Target, alpha-IPM isomerase from Alphaproteobacteria: MTRILARGVIRAFGDDVNTDYIVPSRRKKETIDPERLRHFMFEDIEPDFFASLTDSTILCAGTNFGCGSAMEVAVTVPISAGVRAVVARSFARTYQRNAINNGLLTLKADTSALPANEEARIVEDAGEILVEAASGVTVRCDPMPEFVIDMIRHGGLLEYLKAHGRFPEQRA

Starting nanobody (VHH), numbered sequentially along the chain: EVQLVESGGGLVQPGRSLTLSCAASGFTITGYAMGWYRQAPGKQRELVAAITNFGSVSADSVKGRFTISRDNAKNSIYLQMNSLRPEDTALYYCAAYSLDTFPLYWGQGTQVTVSS

This is the structural model for those sequences.
Amino acid sequence: MTRILARGVIRAFGDDVNTDYIVPSRRKKETIDPERLRHFMFEDIEPDFFASLTDSTILCAGTNFGCGSAMEVAVTVPISAGVRAVVARSFARTYQRNAINNGLLTLKADTSALPANEEARIVEDAGEILVEAASGVTVRCDPMPEFVIDMIRHGGLLEYLKAHGRFPEQRA
Amino acid sequence: EVQLVESGGGLVQPGRSLTLSCAASGFTITGYAMGWYRQAPGKQRELVAAITNFGSVSADSVKGRFTISRDNAKNSIYLQMNSLRPEDTALYYCAAYSLDTFPLYWGQGTQVTVSS
Repeated sequence: MTRILARGVIRAFGDDVNTDYIVPSRRKKETIDPERLRHFMFEDIEPDFFASLTDSTILCAGTNFGCGSAMEVAVTVPISAGVRAVVARSFARTYQRNAINNGLLTLKADTSALPANEEARIVEDAGEILVEAASGVTVRCDPMPEFVIDMIRHGGLLEYLKAHGRFPEQRA
Repeated sequence: EVQLVESGGGLVQPGRSLTLSCAASGFTITGYAMGWYRQAPGKQRELVAAITNFGSVSADSVKGRFTISRDNAKNSIYLQMNSLRPEDTALYYCAAYSLDTFPLYWGQGTQVTVSS
């Protein structure tokens, strides 16, 4: 059975996307509210980036997405801005952990073939996760354990714990 | 090497209080969700309480009586157990969770016995 994990318009970035690019440090001094901060997301790379977004976005990037200082707003601000997933060649370990724990889908794939500014969907079928762009380009992602998908669909680890009454486990 | 070491268990009378401690070594607890499980004789191990950087949860059977806390500077978590009942008698285990910990990190357990 095919499940749709996310949809959105692909917005592409390169390698080493630092958390300070996701949310500029100067803006964090005034507020930690993601709904206020999202207006400044990526502004040092692309002015008015948030204003250019549709309702749903898939970020696409190279290596080491989320490098730099660990901060929760580098995850919650994209979520507030309508980012449904990040597909990257690799992630900084702490970023990926924070993202999954807050319910943001993070997938590893060879992103070189993904077209920017196209609508896409991320689907899962029989353990295979694919990014399917509107043009017909399809990219296979690294597999993700079901419990991680379940955590993300609950909205993160705390909501998962409330619903299940136990830490996530792989099959016994 | 990763270790979780529980302490503070013992024999107590119903209605009394006890504090369990779990000291971690070989990793820092800051990046982990931490929890207390318990296993009574003949029963399955059950989550009692868990704490993340963003909040905590408790099982319905202990809600209002048990409180989990963490002290990152001491690399430790605690379980404050108030109004103890005979059904709280169990071996209590500390556990640590992150996406990288499969299976979970577990302690050896500390026995709590609530009896007259």

Every structure and effect described here came from computational prediction, and none was confirmed by experiment.

## Mutant 1: Tyr97Pro

Tyr97Pro, in the binder's CDR3, was flagged as down in predicted affinity against the starting design, which remained the current lead. The tyrosine had rested against target Leu157, Phe167 and Pro168, whereas proline made no consistent contact. Binder Asn53 gained a hydrogen bond to target Glu72, and binder Phe102 reached target Pro168, but these apparently could not make up for taking an aromatic ring off a hydrophobic patch.

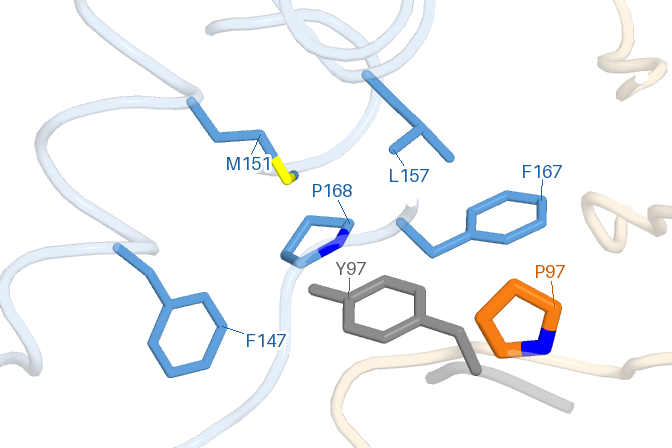
Tyr97Pro near target Leu157, Phe167 and Pro168, with the old side chain in gray, the new one in orange and target residues in blue. The close-ups each come from a single predicted structure, whose polar contacts are dashed; the discussion ignores those that don't recur across predictions.

## Mutant 2: Ala33Ile, Tyr97Trp, Asp100Glu

Relative to the current lead, Ala33Ile in CDR1 with Tyr97Trp and Asp100Glu in CDR3 made the predicted interaction much weaker. Binder Ala33 and Tyr97 had both touched target Phe167, and binder Asp100 had formed a salt bridge with target Arg97. The mutant could not be placed reliably on the target. All three side chains grew, so crowding was plausible, but no single replacement could be blamed.

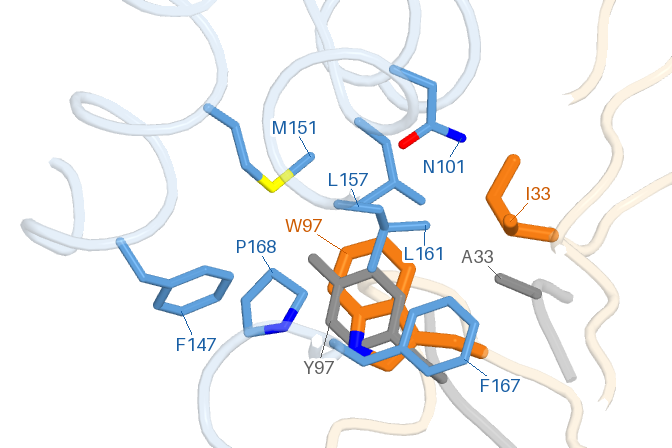
Tyr97Trp and Ala33Ile with target residues including Asn101, Leu157, Phe167 and Pro168.

## Mutant 3: Tyr97Glu

Tyr97Glu was unfavorable for predicted binding compared with the current lead. No dependable model of the complex emerged, leaving the new contacts unknown. The tyrosine's partners, target Leu157, Phe167 and Pro168, all have nonpolar side chains and probably offered a carboxylate nothing in return for the water it would have to shed.

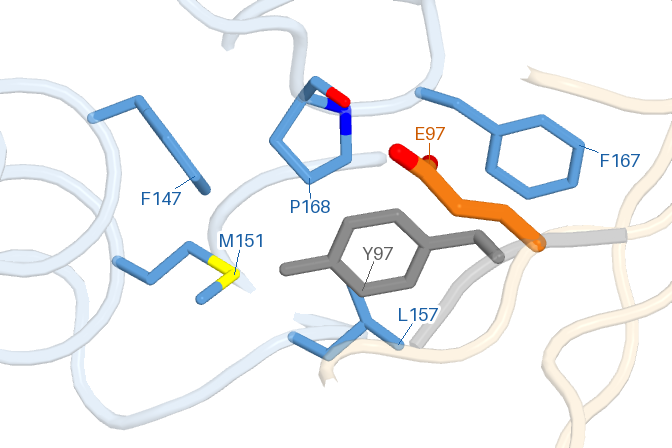
Tyr97Glu beside target Phe147, Met151, Leu157, Phe167 and Pro168.

## Mutant 4: Ala33Leu, Gly35Leu, Phe54Arg

The mutant combining Ala33Leu and Gly35Leu in CDR1 with Phe54Arg in CDR2 was expected to bind far more weakly than the current lead. Binder Ala33 had sat against target Phe167, with binder Gly35 just grazing the same ring, while binder Phe54 had lain against target Glu72. An arginine might in principle pair with that glutamate, but the mutant's placement was too uncertain to tell. Two leucines may have overfilled the space around target Phe167, although their effect was not separated from the arginine's.

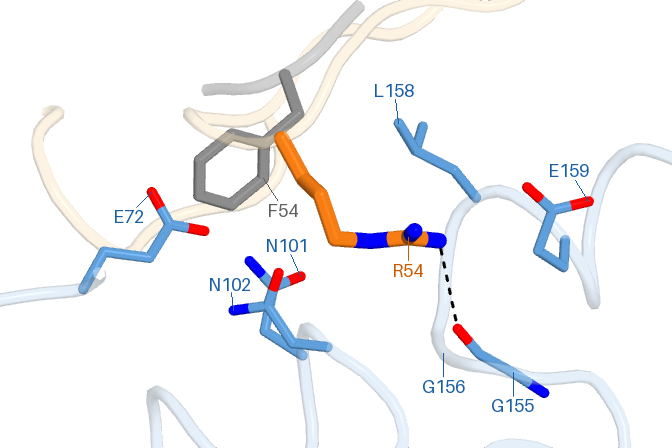
Phe54Arg with target residues including Glu72, Asn102, Leu158 and Glu159.

## Mutant 5: Ala50Tyr, Val57Trp, Tyr97Val

Ala50Tyr and Val57Trp in CDR2, together with Tyr97Val, sent predicted affinity sharply down from the current lead, still the starting design. Binder Ala50 had contacted target Phe167, and binder Val57 had contacted target Leu158. The replacements added large rings at these two sites while removing the one at binder position 97. Either crowding or lost packing could have mattered, and there was no trustworthy complex to distinguish them.

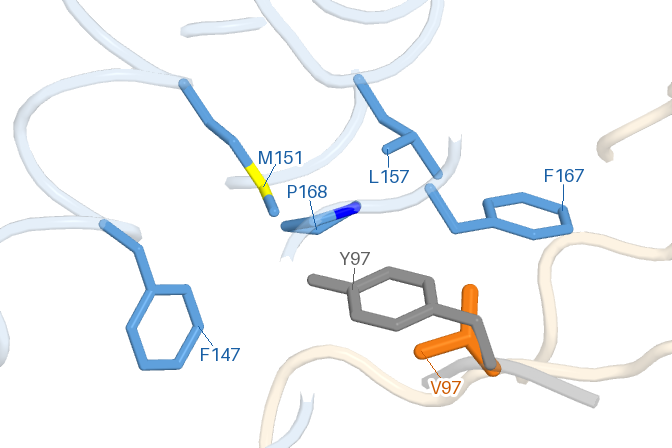
Tyr97Val near target Phe147, Met151, Leu157, Phe167 and Pro168.

## Mutant 6: Tyr97Phe

Relative to the current lead, Tyr97Phe made the modelled interaction stronger, and the replacement was carried forward. Phenylalanine kept the contacts with target Leu157, Phe167 and Pro168 and added one with target Met151. Since only the hydroxyl was removed, the likely explanation was that this greasy patch suited the ring better without a polar tip. That reading also fitted the losses with proline and glutamate.

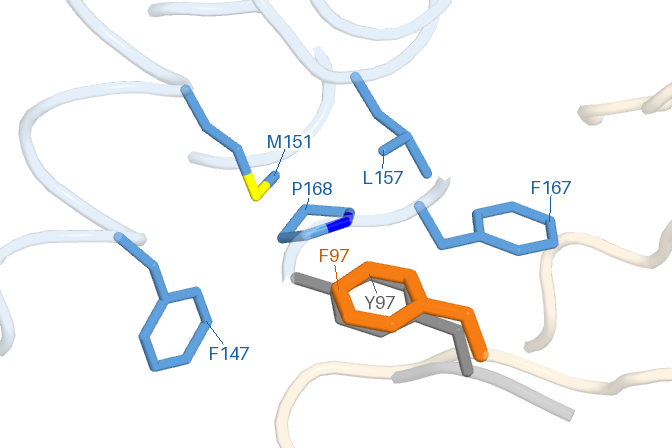
Tyr97Phe among target Phe147, Met151, Leu157, Phe167 and Pro168.

## Mutant 7: Phe54Ser

Phe54Ser in CDR2 was favorable for predicted binding and joined Tyr97Phe in the current lead. The phenylalanine had been lying against target Glu72 and Asn102, both polar. Serine touched target Leu158 instead, and binder Leu99 picked up a contact with target Met151. Removing a bulky hydrophobic ring from polar surroundings may have let the binder settle more comfortably.

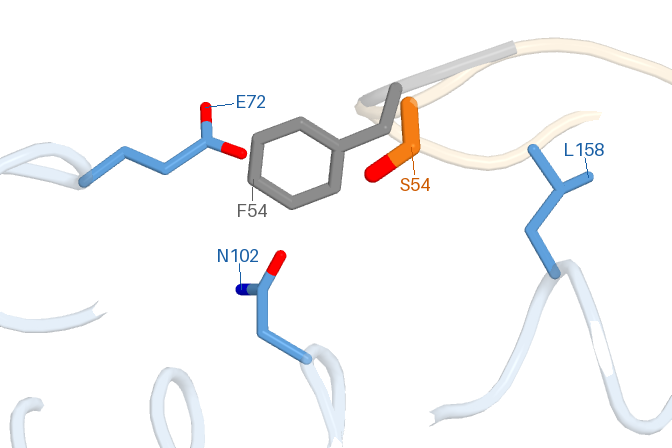
Phe54Ser with target Glu72, Asn102 and Leu158.

## Mutant 8: Ala50Phe, Gly55Tyr, Val57Phe

The CDR2 mutant carrying Ala50Phe, Gly55Tyr and Val57Phe was predicted to show much weaker binding than the current lead. Binder Ala50 had fitted against target Leu161 and Phe167, binder Val57 against target Leu158 and Lys162, and binder Gly55 had only brushed target Leu158. With three aromatic rings added, no convincing binding arrangement was found. This face of the binder may have had too little room for them, though their individual effects were unresolved.

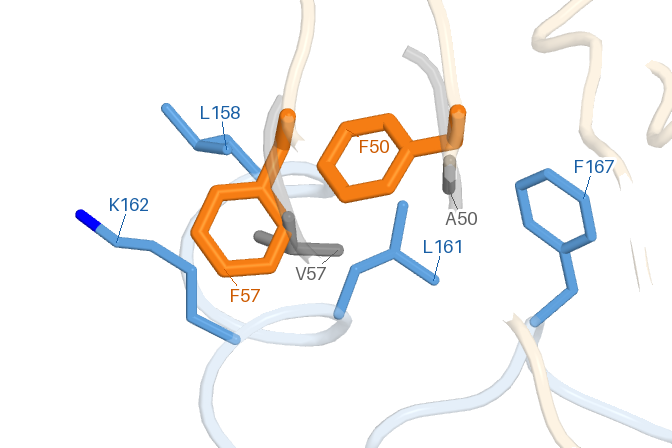
Ala50Phe and Val57Phe beside target Leu158, Leu161, Lys162 and Phe167.

## Mutant 9: Gly35Ala

Gly35Ala in CDR1 registered as down in predicted affinity and was not kept. The added methyl group made firm contact with target Phe167, which glycine had scarcely reached. However, binder Ala50 lost target Leu161 and Phe167, and binder Leu47 lost target Arg166, while binder Thr52 gained target Leu158. Even one extra carbon seemed enough to disturb how target Phe167 sat among its other partners.

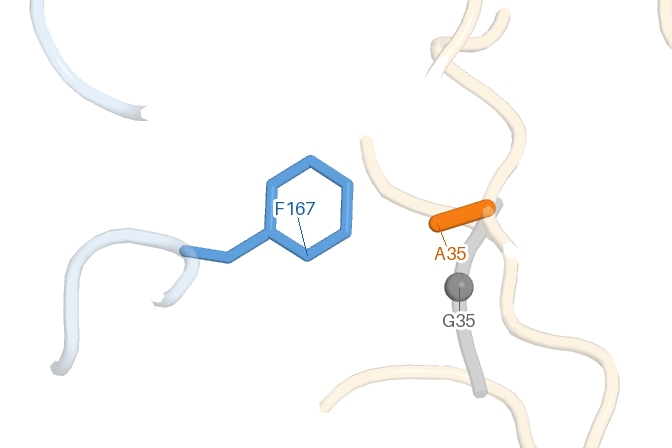
Gly35Ala next to target Phe167.

## Mutant 10: Phe97Val

Compared with the current lead, Phe97Val made the computed interaction far weaker. The ring had spanned target Leu157, Phe167 and Pro168, of which valine reached only Phe167. Binder Leu99 also lost target Ile100 and Met151, and binder Ala50 lost target Leu161. New contacts from binder Ala95 to target Phe167 and from binder Phe102 to target Met151 did not compensate. Hydrophobicity alone thus appeared insufficient at binder position 97, where the reach and flat face of the ring probably mattered too.

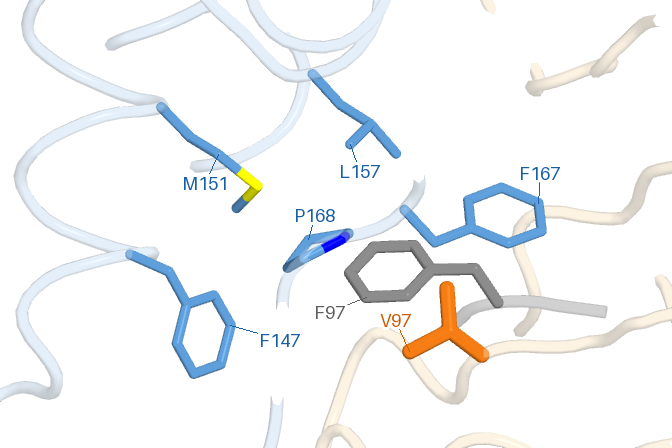
Phe97Val with target Phe147, Met151, Leu157, Phe167 and Pro168.

## Mutant 11: Gly31Ser

Gly31Ser in CDR1 was about neutral for predicted binding, so the current lead stayed unchanged. Glycine had made no lasting contact, and serine only skimmed target Arg97, while binder Ala50 lost its contact with target Leu161. A small polar side chain seemed to be tolerated here without adding much by itself.

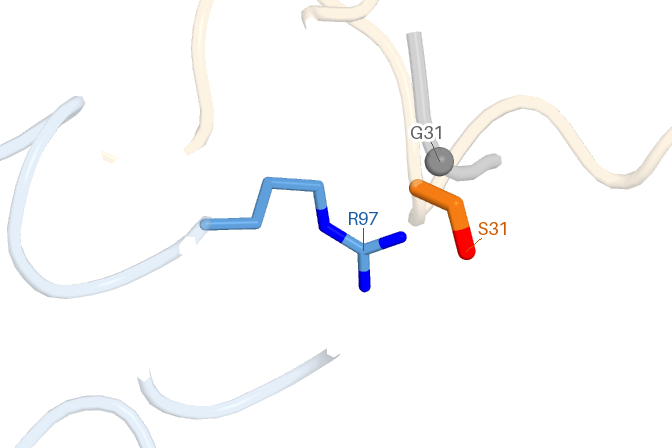
Gly31Ser near target Arg97.

## Mutant 12: Ser54Val, Gly55Val, Phe102Ala

The mutant with Ser54Val and Gly55Val in CDR2 and Phe102Ala in CDR3 was expected to bind much more weakly than the current lead. Both CDR2 residues had been next to target Leu158, and binder Phe102 had covered target Phe147, Pro168 and Gln170. The new complex was too uncertain to read contacts from. Losing the ring could have cost packing, and two branched valines could have strained the CDR2 turn, but neither cause was isolated.

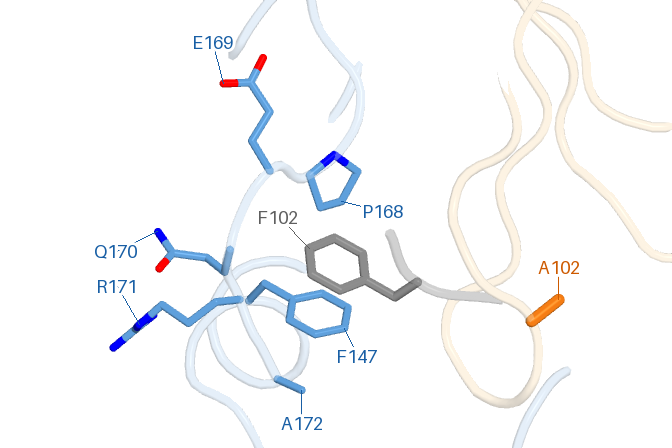
Phe102Ala, with the mutant laid onto the earlier design's pose, near target Phe147, Pro168, Glu169 and Gln170.

## Mutant 13: Leu104Arg

Leu104Arg in CDR3 was flagged as steeply down in predicted affinity against the current lead. Like leucine, arginine leaned on target Phe167, and it added a hydrogen bond to the backbone of target Pro168. Binder Thr52 also gained target Leu158. These contacts did not explain the loss. One possibility was that holding a charge beside the hydrophobic patch cost more than the hydrogen bond returned.

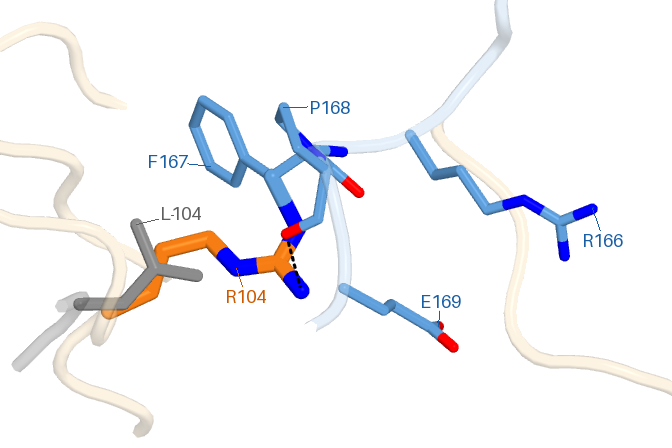
Leu104Arg alongside target Arg166, Phe167, Pro168 and Glu169.

## Mutant 14: Gly55Tyr

Relative to the current lead, Gly55Tyr alone made the predicted interaction much weaker. The glycine had made only glancing contact with target Leu158, yet the mutant had no reliable position on the target. Glycine may have been needed for its small size or for a backbone turn that other residues adopt poorly. This replacement could have been enough to account for mutant 8, which therefore said little about its other two replacements.

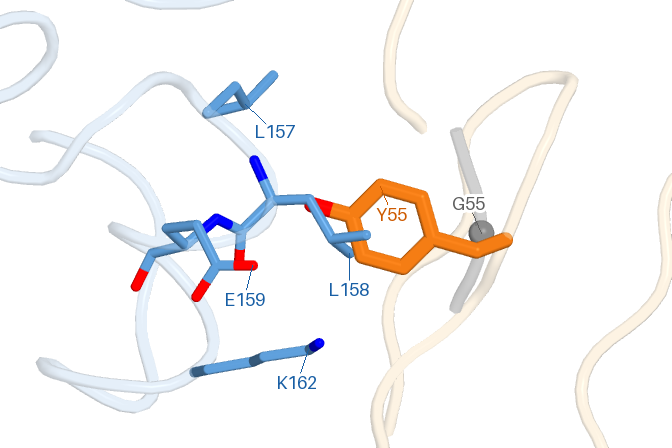
Gly55Tyr, with the mutant superimposed on the earlier design's pose, near target Leu157, Leu158, Glu159 and Lys162.

## Mutant 15: Gly31Ser, Phe102Tyr, Pro103Arg

Gly31Ser in CDR1 with Phe102Tyr and Pro103Arg in CDR3 was favorable for predicted binding, and all three entered the current lead. Binder Ser31 now lay against target Arg97 and formed a hydrogen bond with it. Binder Tyr102 kept target Phe147 but exchanged target Pro168 and Gln170 for Ile100 and Val148. Neither proline nor arginine at binder position 103 made a consistent contact. Elsewhere, binder Thr52 gained target Leu158, while binder Ala50, Phe97 and Leu99 lost target Leu161, Leu157 and Met151, respectively.

Gly31Ser had been neutral alone, so the gain presumably needed at least one of the CDR3 replacements. The new hydrogen bond, the ring's more hydrophobic partners and a loop freed of proline were all possible contributors.

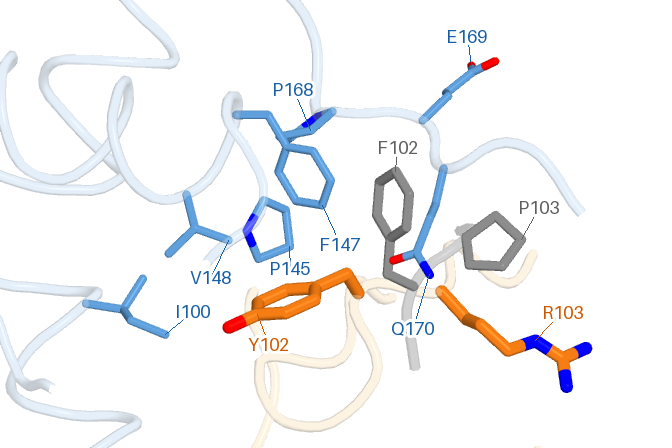
Phe102Tyr and Pro103Arg with target residues including Ile100, Phe147, Val148, Pro168 and Gln170.

## The final design

The best design overall came from mutant 15 and carried Gly31Ser, Phe54Ser, Tyr97Phe, Phe102Tyr and Pro103Arg. Its predicted binding was far better than that of the starting nanobody, and its interface was modelled with confidence.

Final sequence: EVQLVESGGGLVQPGRSLTLSCAASGFTITSYAMGWYRQAPGKQRELVAAITNSGSVSADSVKGRFTISRDNAKNSIYLQMNSLRPEDTALYYCAAFSLDTYRLYWGQGTQVTVSS

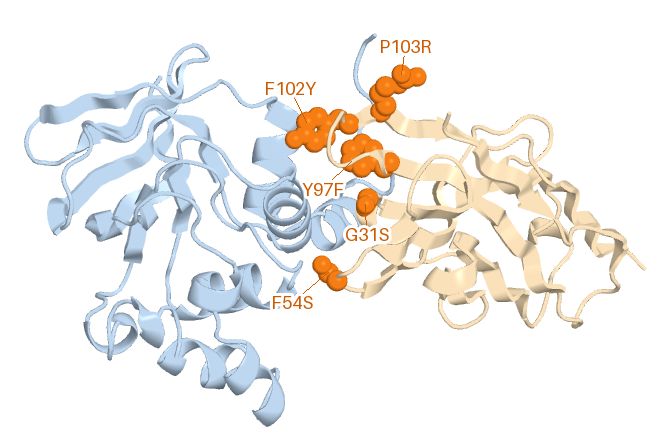
The whole final complex, with the target in pale blue, the binder in pale orange and the side chains that differ from the start as orange spheres.

## What the predictions favored

The predictions favored a close, mostly hydrophobic fit around target Phe167. Binder Ala33, Tyr37, Leu47, Ala50, Phe97 and Leu104 surrounded it, with framework Tyr37 also hydrogen bonding to its backbone. Phenylalanine was the best residue tried at binder position 97, leucine did far better than arginine at 104, and glycine did better than alanine at 35.

In CDR2, the preference was for modest side chains. Binder Thr52 and Val57 together covered target Leu157, Leu158, Leu161 and Lys162, and glycine was best retained at binder position 55. At position 54, the small polar serine outperformed phenylalanine, and in the final model it formed a hydrogen bond with target Glu72.

Around target Arg97, the favored design offered a salt bridge from binder Asp100, a hydrogen bond from binder Ser31 and nonpolar contact from binder Leu99. The aromatic binder Tyr102 covered target Ile100, Phe147 and Val148. These roles rested mainly on modelled contacts, since no single replacement demonstrated their benefit.

The predictions argued against losing the ring at binder position 97, placing glutamate there or arginine at 104, and adding side chains at 35 or 55, however little those glycines seemed to touch. Extra bulk at binder positions 33, 50 and 57 also warranted caution, although it was only tried alongside other replacements.